Student: The target is the bacterial integration host factor subunit alpha: MTLTKDTLIEMIRDKVGFPVKEAKDILETVLEEIKQKLEEGREVKISGFGKWTVKEKRSRPGRNPHTGQRIEITARRVVTFHPSDKLRESVNRQERVTDTGTSGDDEFE

The starting minibinder is: SDKADKSLKKLERKAKFLAKKPGKKKLARKMAKAIKKAKKRVKKAKKKGKERAVSDVTLALKADILNLILSSDQ

Folding the sequences together gives this model.
Amino acid sequence: MTLTKDTLIEMIRDKVGFPVKEAKDILETVLEEIKQKLEEGREVKISGFGKWTVKEKRSRPGRNPHTGQRIEITARRVVTFHPSDKLRESVNRQERVTDTGTSGDDEFE
Amino acid sequence: SDKADKSLKKLERKAKFLAKKPGKKKLARKMAKAIKKAKKRVKKAKKKGKERAVSDVTLALKADILNLILSSDQ
């Protein structure tokens, strides 16, 4: 199952007993602020989770894959997410190779 | 109307509302403590004219509050 924004909103609502609109506001405000800071070219770090970085990629020569014609690949910004050590450890933690482990292998297949 | 002050007031209202719910006072207290600390940092950053620092403080607060909420059931 993919954890979605709607799923997270429901979890918040269940934990705090807020109306759905208030739970949505809490989550969406955080997401929107992360987006706005990345649009400004700034890094965003959330302790224990990870960070987003923004890198500028310069114009460089390239080729049209259909024609082989030389073209210019224009400058752009690329956002990259870097998991924290805690997140990496959590993803790989314990009970590996059992039904209960990261179990996303679901029934392990 | 300052964007950071509006965010702090909104979060403060949510913490006060939560404090009225049975079984949620500990979470509300943690939220209120985080908000109080952030308010002090916002005032300090504004006094120095560091608007980016103000925005960073409010984002960190909101992320902390979200984490407090999501980890509140043991």

Where do they meet?

Tutor: The binder's third helix lays Leu59, Leu66, Ile69 and Leu70 along a hydrophobic surface that includes target Ile12, Ile26, Val30 and Ile34. Its first helix covers target Phe18, and salt bridges line the edges. All structures and binding effects here are computed, not measured.

Student: Each round mutates the baseline, the best binder so far. Tighter or looser binding after Arg52Asp?

Tutor: Neither, the model predicts, so the baseline stays. Binder Arg52, in the third helix, lies against target Arg42. Aspartate removes that clash of charges but finds no lasting partner.

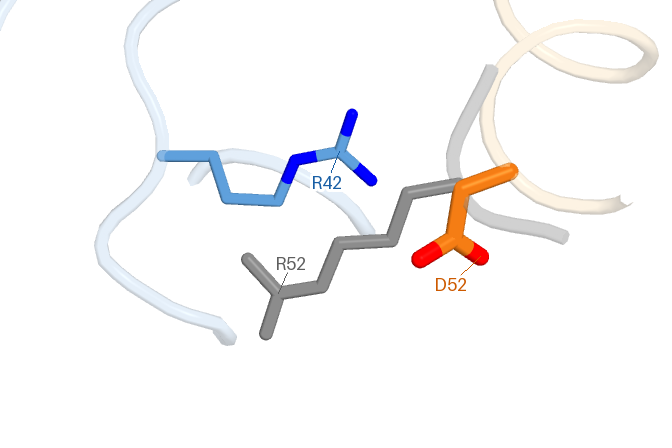
Arg52Asp near target Arg42, with the old side chain gray, the new one orange and target residues blue. Each close-up shows one of several predicted models, with close polar atoms joined by dashes; the text counts only contacts that most of the models share.

Student: Which direction does affinity move with Lys14Gln + Leu27Ile + Leu66Tyr + Asp73Glu?

Tutor: Sharply downward in the prediction, with no reliable pose. Binder Lys14, in the first helix, pairs with target Glu22 and Asp25, while Leu66 nestles among target Ile12, Ile26, Leu27 and Val30. Binder positions 27 and 73 make little contact. Lost charge or a crowded tyrosine could be responsible.

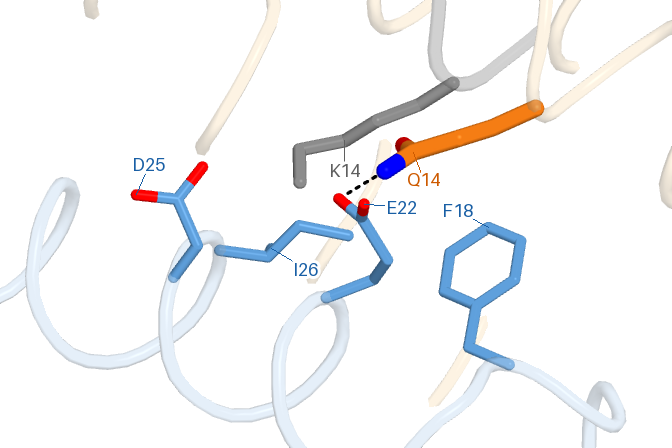
Lys14Gln with target Phe18, Glu22, Asp25 and Ile26.

Student: If Lys24Leu + Ser72Glu were built, would it beat the baseline?

Tutor: Most likely, yes, and it becomes the baseline. Both are loop positions. Binder Lys24 hydrogen-bonds to the backbone of target Lys15, whereas leucine rests against target Val16. Position 72 only grazes target Lys15, before and after. Hydrophobic contact and a complementary charge are both plausible contributors.

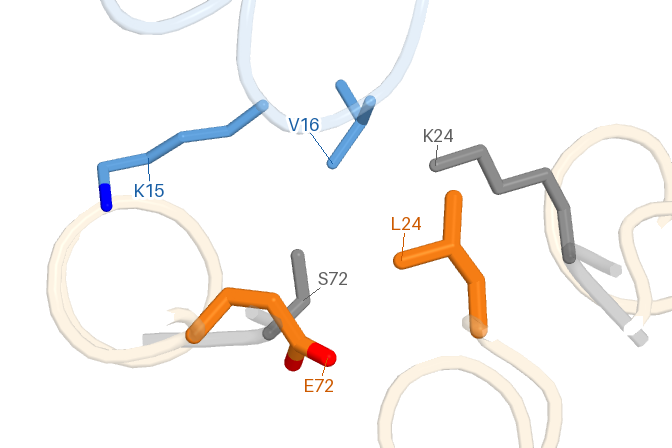
Lys24Leu + Ser72Glu with target Lys15 and Val16.

Student: What's Arg52Tyr likely to do to binding?

Tutor: Likely diminish it greatly; the model cannot place the binder with confidence. Tyrosine removes the repulsion with target Arg42, as aspartate does, so perhaps its rigid ring fits poorly. The contacts don't settle it.

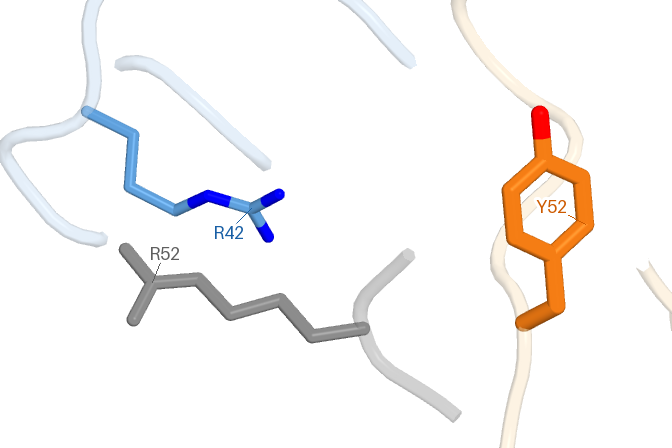
Arg52Tyr overlaid on the earlier pose, beside target Arg42.

Student: Predict the outcome of Lys14Glu + Phe17Gln on complex formation.

Tutor: It is predicted to be strongly disfavoured. Binder position 14 loses its salt bridges to target Glu22 and Asp25 and puts a negative charge beside Glu22. One turn along, Gln17 gives up the ring's contact with target Phe18. Repulsion and lost aromatic packing may both count.

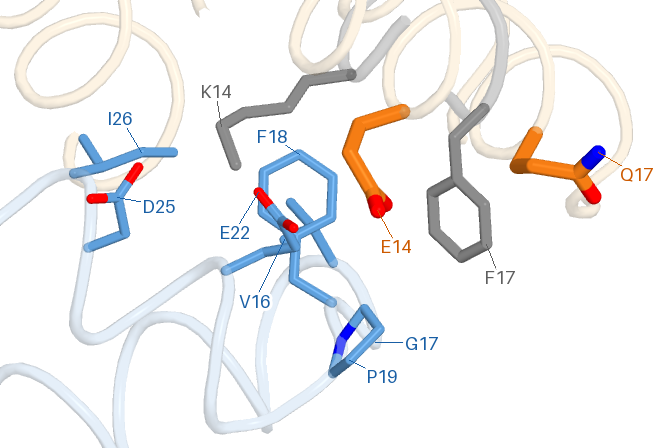
Lys14Glu + Phe17Gln with target Phe18, Glu22, Asp25 and their neighbours.

Student: Would Leu11Tyr + Leu18Lys + Asp56Glu + Ile69Glu hurt the binder's grip?

Tutor: Yes, modelled binding weakens severely and no dependable pose emerges. Binder Leu18 and Ile69 both touch target Val16, and also its Phe18 and Ile12 respectively. Burying charges there is probably costly. However, binder Asp56, which pairs with target Lys37 and Arg42, changes too, as does the noncontacting Leu11.

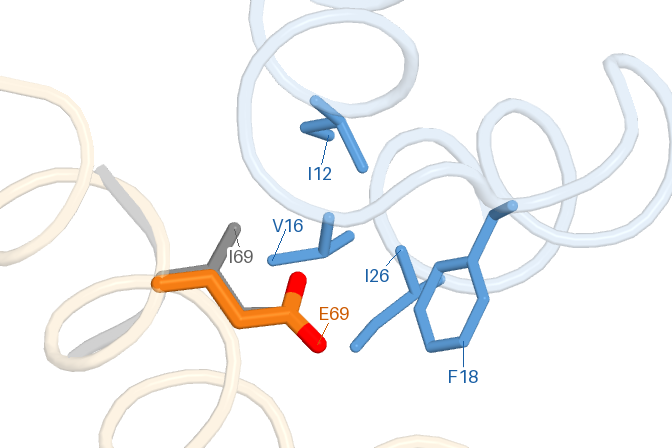
Ile69Glu overlaid on the earlier pose, with target Ile12, Val16, Phe18 and Ile26.

Student: Tighter or looser after Leu11Ile + Arg52Lys + Asp56Glu + Lys62Glu?

Tutor: Looser, by the prediction. In the binder's third helix, Glu62 faces target Glu33 with a like charge where lysine makes a salt bridge. Glu56 keeps the bridge to target Arg42 but loses Lys37. Binder Lys52 only brushes that arginine, and position 11 stays out of contact. Poorer charge pairing is the likely cause.

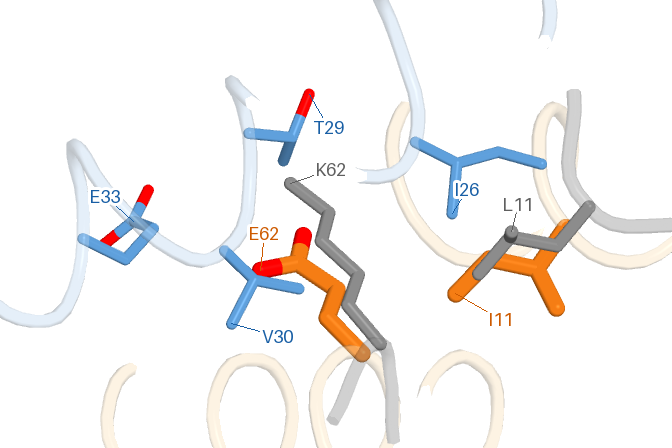
Lys62Glu + Leu11Ile with target Ile26, Thr29, Val30 and Glu33.

Student: Which way does affinity move with Lys14Gln + Leu24Gln + Lys62Tyr + Leu66Met?

Tutor: Downward, the model says. Binder Gln14 replaces its salt bridges with a hydrogen bond to target Glu22, and Tyr62 touches target Thr29 and Val30 but no longer pairs with Glu33. Binder Gln24 still meets target Val16 and bonds to the Lys15 backbone, while Met66 stays in the hydrophobic patch. The new contacts apparently don't repay what is lost.

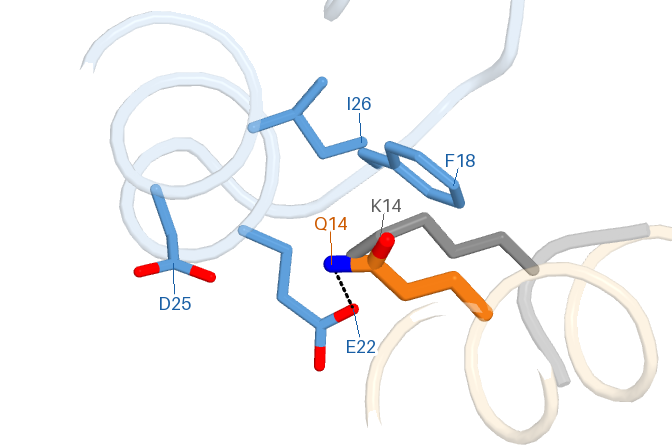
Lys14Gln beside target Phe18, Glu22, Asp25 and Ile26.

Student: Would Ser55Trp + Asp73Tyr, if built, beat the baseline?

Tutor: Probably not; it is predicted to fall far short, with no trustworthy pose. Binder Ser55, in the third helix, hydrogen-bonds to target Lys37, and tryptophan may be too large there. Asp73, in the binder's tail, has no stable contact, though its replacement could also matter.

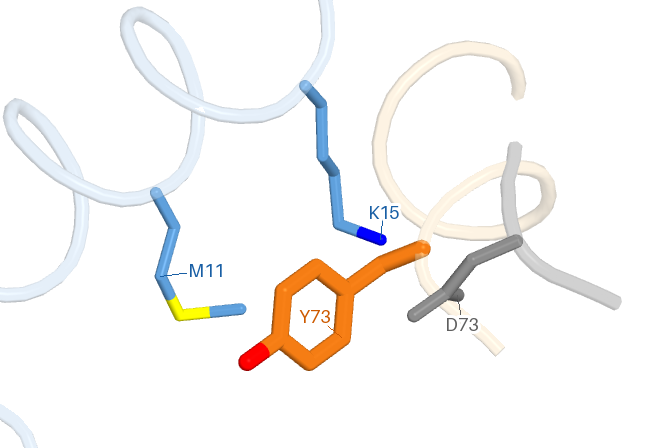
Asp73Tyr overlaid on the earlier pose, with target Met11 and Lys15.

Student: What's Ala60Asn likely to do?

Tutor: Likely enhance binding, and this is the new baseline. Alanine, in the binder's third helix, makes no lasting contact. Asparagine hydrogen-bonds to the backbone of target Lys45 and Ser47 and lies against Ile46, which binder Leu59 now reaches too. A short amide can both donate and accept hydrogen bonds, which seems to suit this exposed backbone.

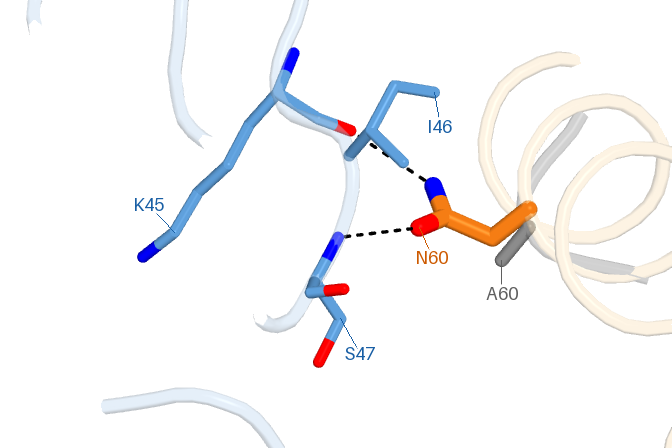
Ala60Asn with target Lys45, Ile46 and Ser47, the old binder overlaid on the new pose.

Student: Predict the effect of Lys14Tyr on complex formation.

Tutor: It is predicted to be essentially unaffected, so the baseline stands. Tyrosine gives up the salt bridges but lies against target Phe18, Glu22 and Ile26 and hydrogen-bonds to Asp25. A ring with a polar tip seems a fair trade for a long chain with a charged tip.

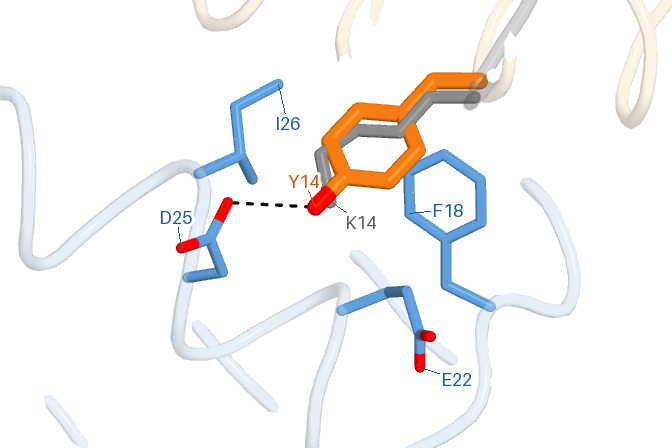
Lys14Tyr with target Phe18, Glu22, Asp25 and Ile26.

Student: Would Lys30Ser + Lys62Asn hurt the grip?

Tutor: No, predicted binding holds steady, and the baseline is kept. Position 30, in the binder's second helix, contacts nothing either way. Binder Asn62 still touches target Thr29 but loses the bridge to Glu33. Binder Lys3 takes up that pairing, which may compensate.

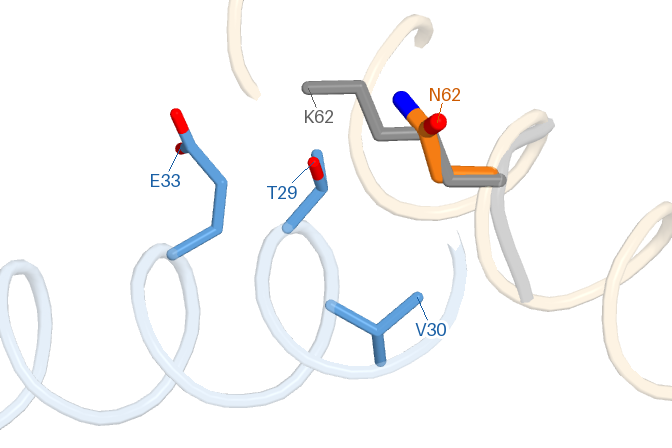
Lys62Asn with target Thr29, Val30 and Glu33.

Student: Tighter or looser after Leu66Gln + Glu72Asn?

Tutor: Far looser in the model, which finds no convincing pose. In this baseline, binder Leu66 touches target Ile12, and the Glu72 backbone bonds to target Lys15. I suspect the polar amide in a hydrophobic patch, but the mutations aren't tested separately.

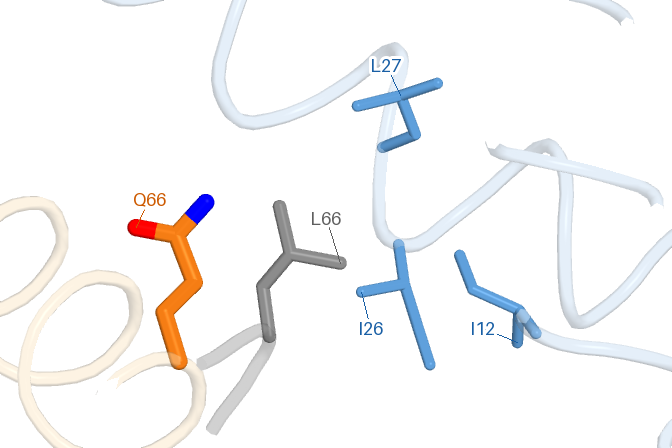
Leu66Gln overlaid on the earlier pose, with target Ile12, Ile26 and Leu27.

Student: Which way does affinity move with Arg52Asp on the present baseline?

Tutor: Nowhere; predicted affinity stays put, as does the baseline. This time aspartate does form a salt bridge with target Arg42. Exposed charges are already well solvated, which may explain why pairing them gains nothing evident.

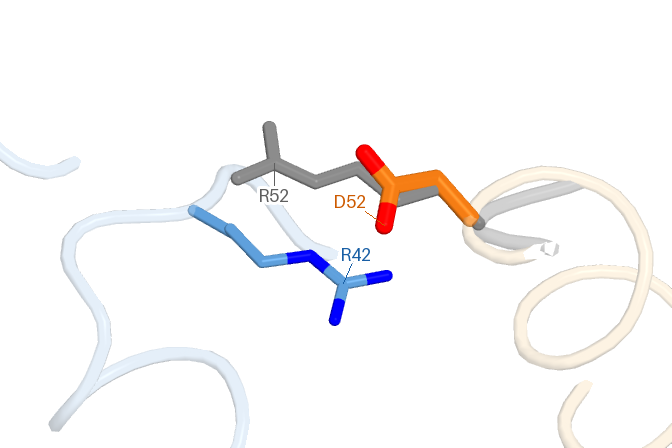
Arg52Asp beside target Arg42.

Student: If Lys14Tyr + Arg52Asp + Asp64Arg + Asn67Leu were built, would it beat the baseline?

Tutor: Most likely, yes, and all four carry forward. Binder Tyr14 hydrogen-bonds to target Glu22 and Asp25, and Asp52 pairs with target Arg42. Two previously noncontacting positions in the binder's third helix join in: Arg64 meets target Ser47, and Leu67 meets target Phe49. Binder Asn60 loses its bond to target Lys45 but gains one to the Ser47 side chain. Since Lys14Tyr and Arg52Asp are each neutral alone, the wider footprint may explain the gain, though the four could act together.

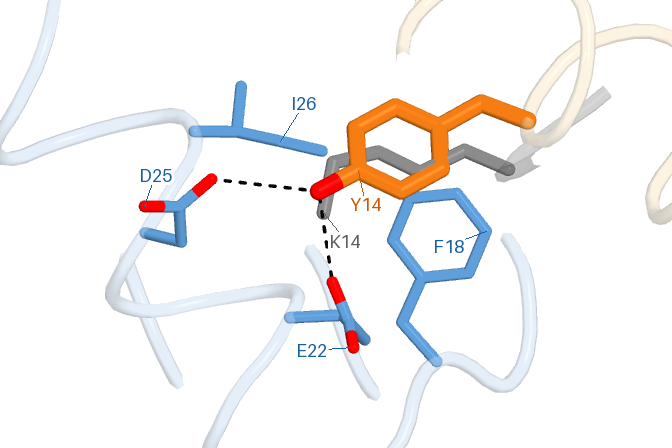
Lys14Tyr among target Phe18, Glu22, Asp25 and Ile26.

Student: What's Tyr14Arg + Phe17His + Asn60Tyr + Leu70Trp likely to do?

Tutor: Likely diminish binding drastically, leaving the pose uncertain. The binder's Tyr14 and Phe17 cover target Phe18, its Asn60 bonds to target Ser47, and its Leu70 fits against target Leu8 and Met11. Bulky rings at 60 and 70 may not fit, but no single culprit can be identified.

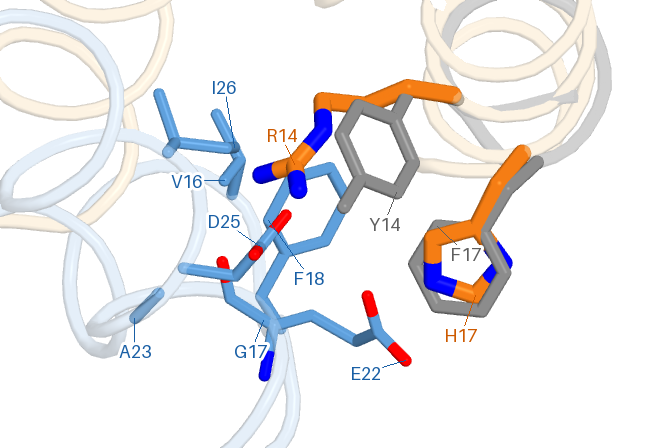
Tyr14Arg + Phe17His overlaid on the earlier pose, with target Phe18, Glu22, Asp25 and their neighbours.

Student: Predict the outcome of Lys9Ala + Lys30Arg.

Tutor: Complex formation is predicted to be about the same, so the baseline stays. These positions, in the binder's first and second helices, make no sustained target contact before or after.

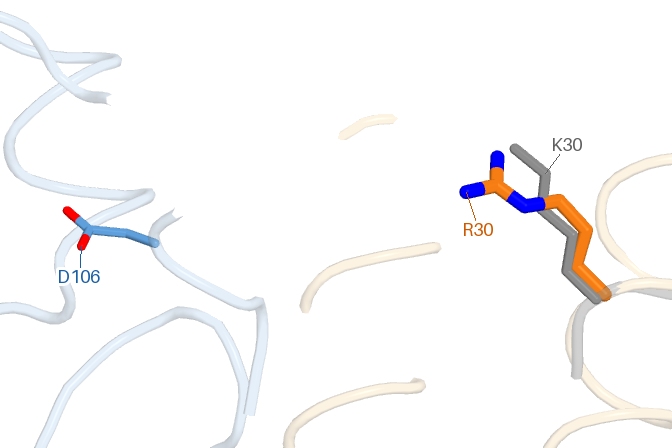
Lys30Arg with target Asp106.

Student: Which design is best overall?

Tutor: The one carrying Lys14Tyr + Lys24Leu + Arg52Asp + Ala60Asn + Asp64Arg + Asn67Leu + Ser72Glu. It is predicted to bind far better than the start, with a confidently modelled interface. Its sequence is: SDKADKSLKKLERYAKFLAKKPGLKKLARKMAKAIKKAKKRVKKAKKKGKEDAVSDVTLNLKARILLLILSEDQ

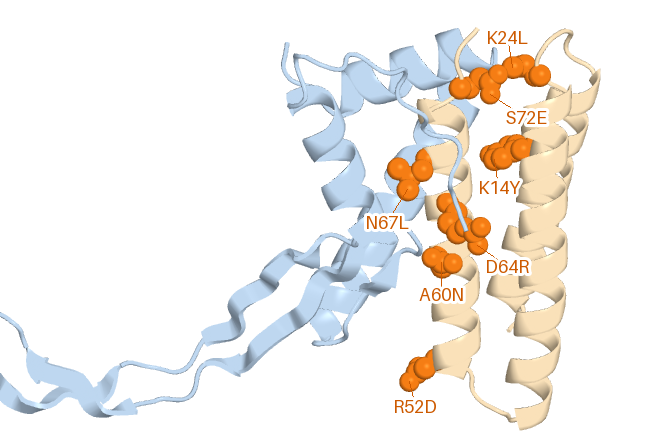
The final complex, target pale blue and binder pale orange, with side chains that differ from the start as orange spheres.

Student: So what does this target want from a binder?

Tutor: The predictions favour an aliphatic stripe at binder positions 59, 66, 69 and 70, with Phe17 and Leu18 covering target Phe18. The better designs extend that surface with Leu24 against target Val16 and Leu67 against target Phe49, although each arrives with other mutations. The clearest single gain is binder Asn60, bonding to the target backbone around Ser47.

At the rim, they favour lysine or tyrosine at binder position 14, facing target Glu22 and Asp25, and keeping binder Ser55 and Asp56 beside target Lys37. Binder position 52 accepts arginine or aspartate, and 62 lysine or asparagine, so an exposed salt bridge isn't automatically an advantage.

They argue against tyrosine at binder position 52. More tentatively, since the evidence comes from combined mutations, they disfavour polar or charged residues at 18, 66 and 69, acids at 14 and 62, and large rings at 55, 60, 66 and 70.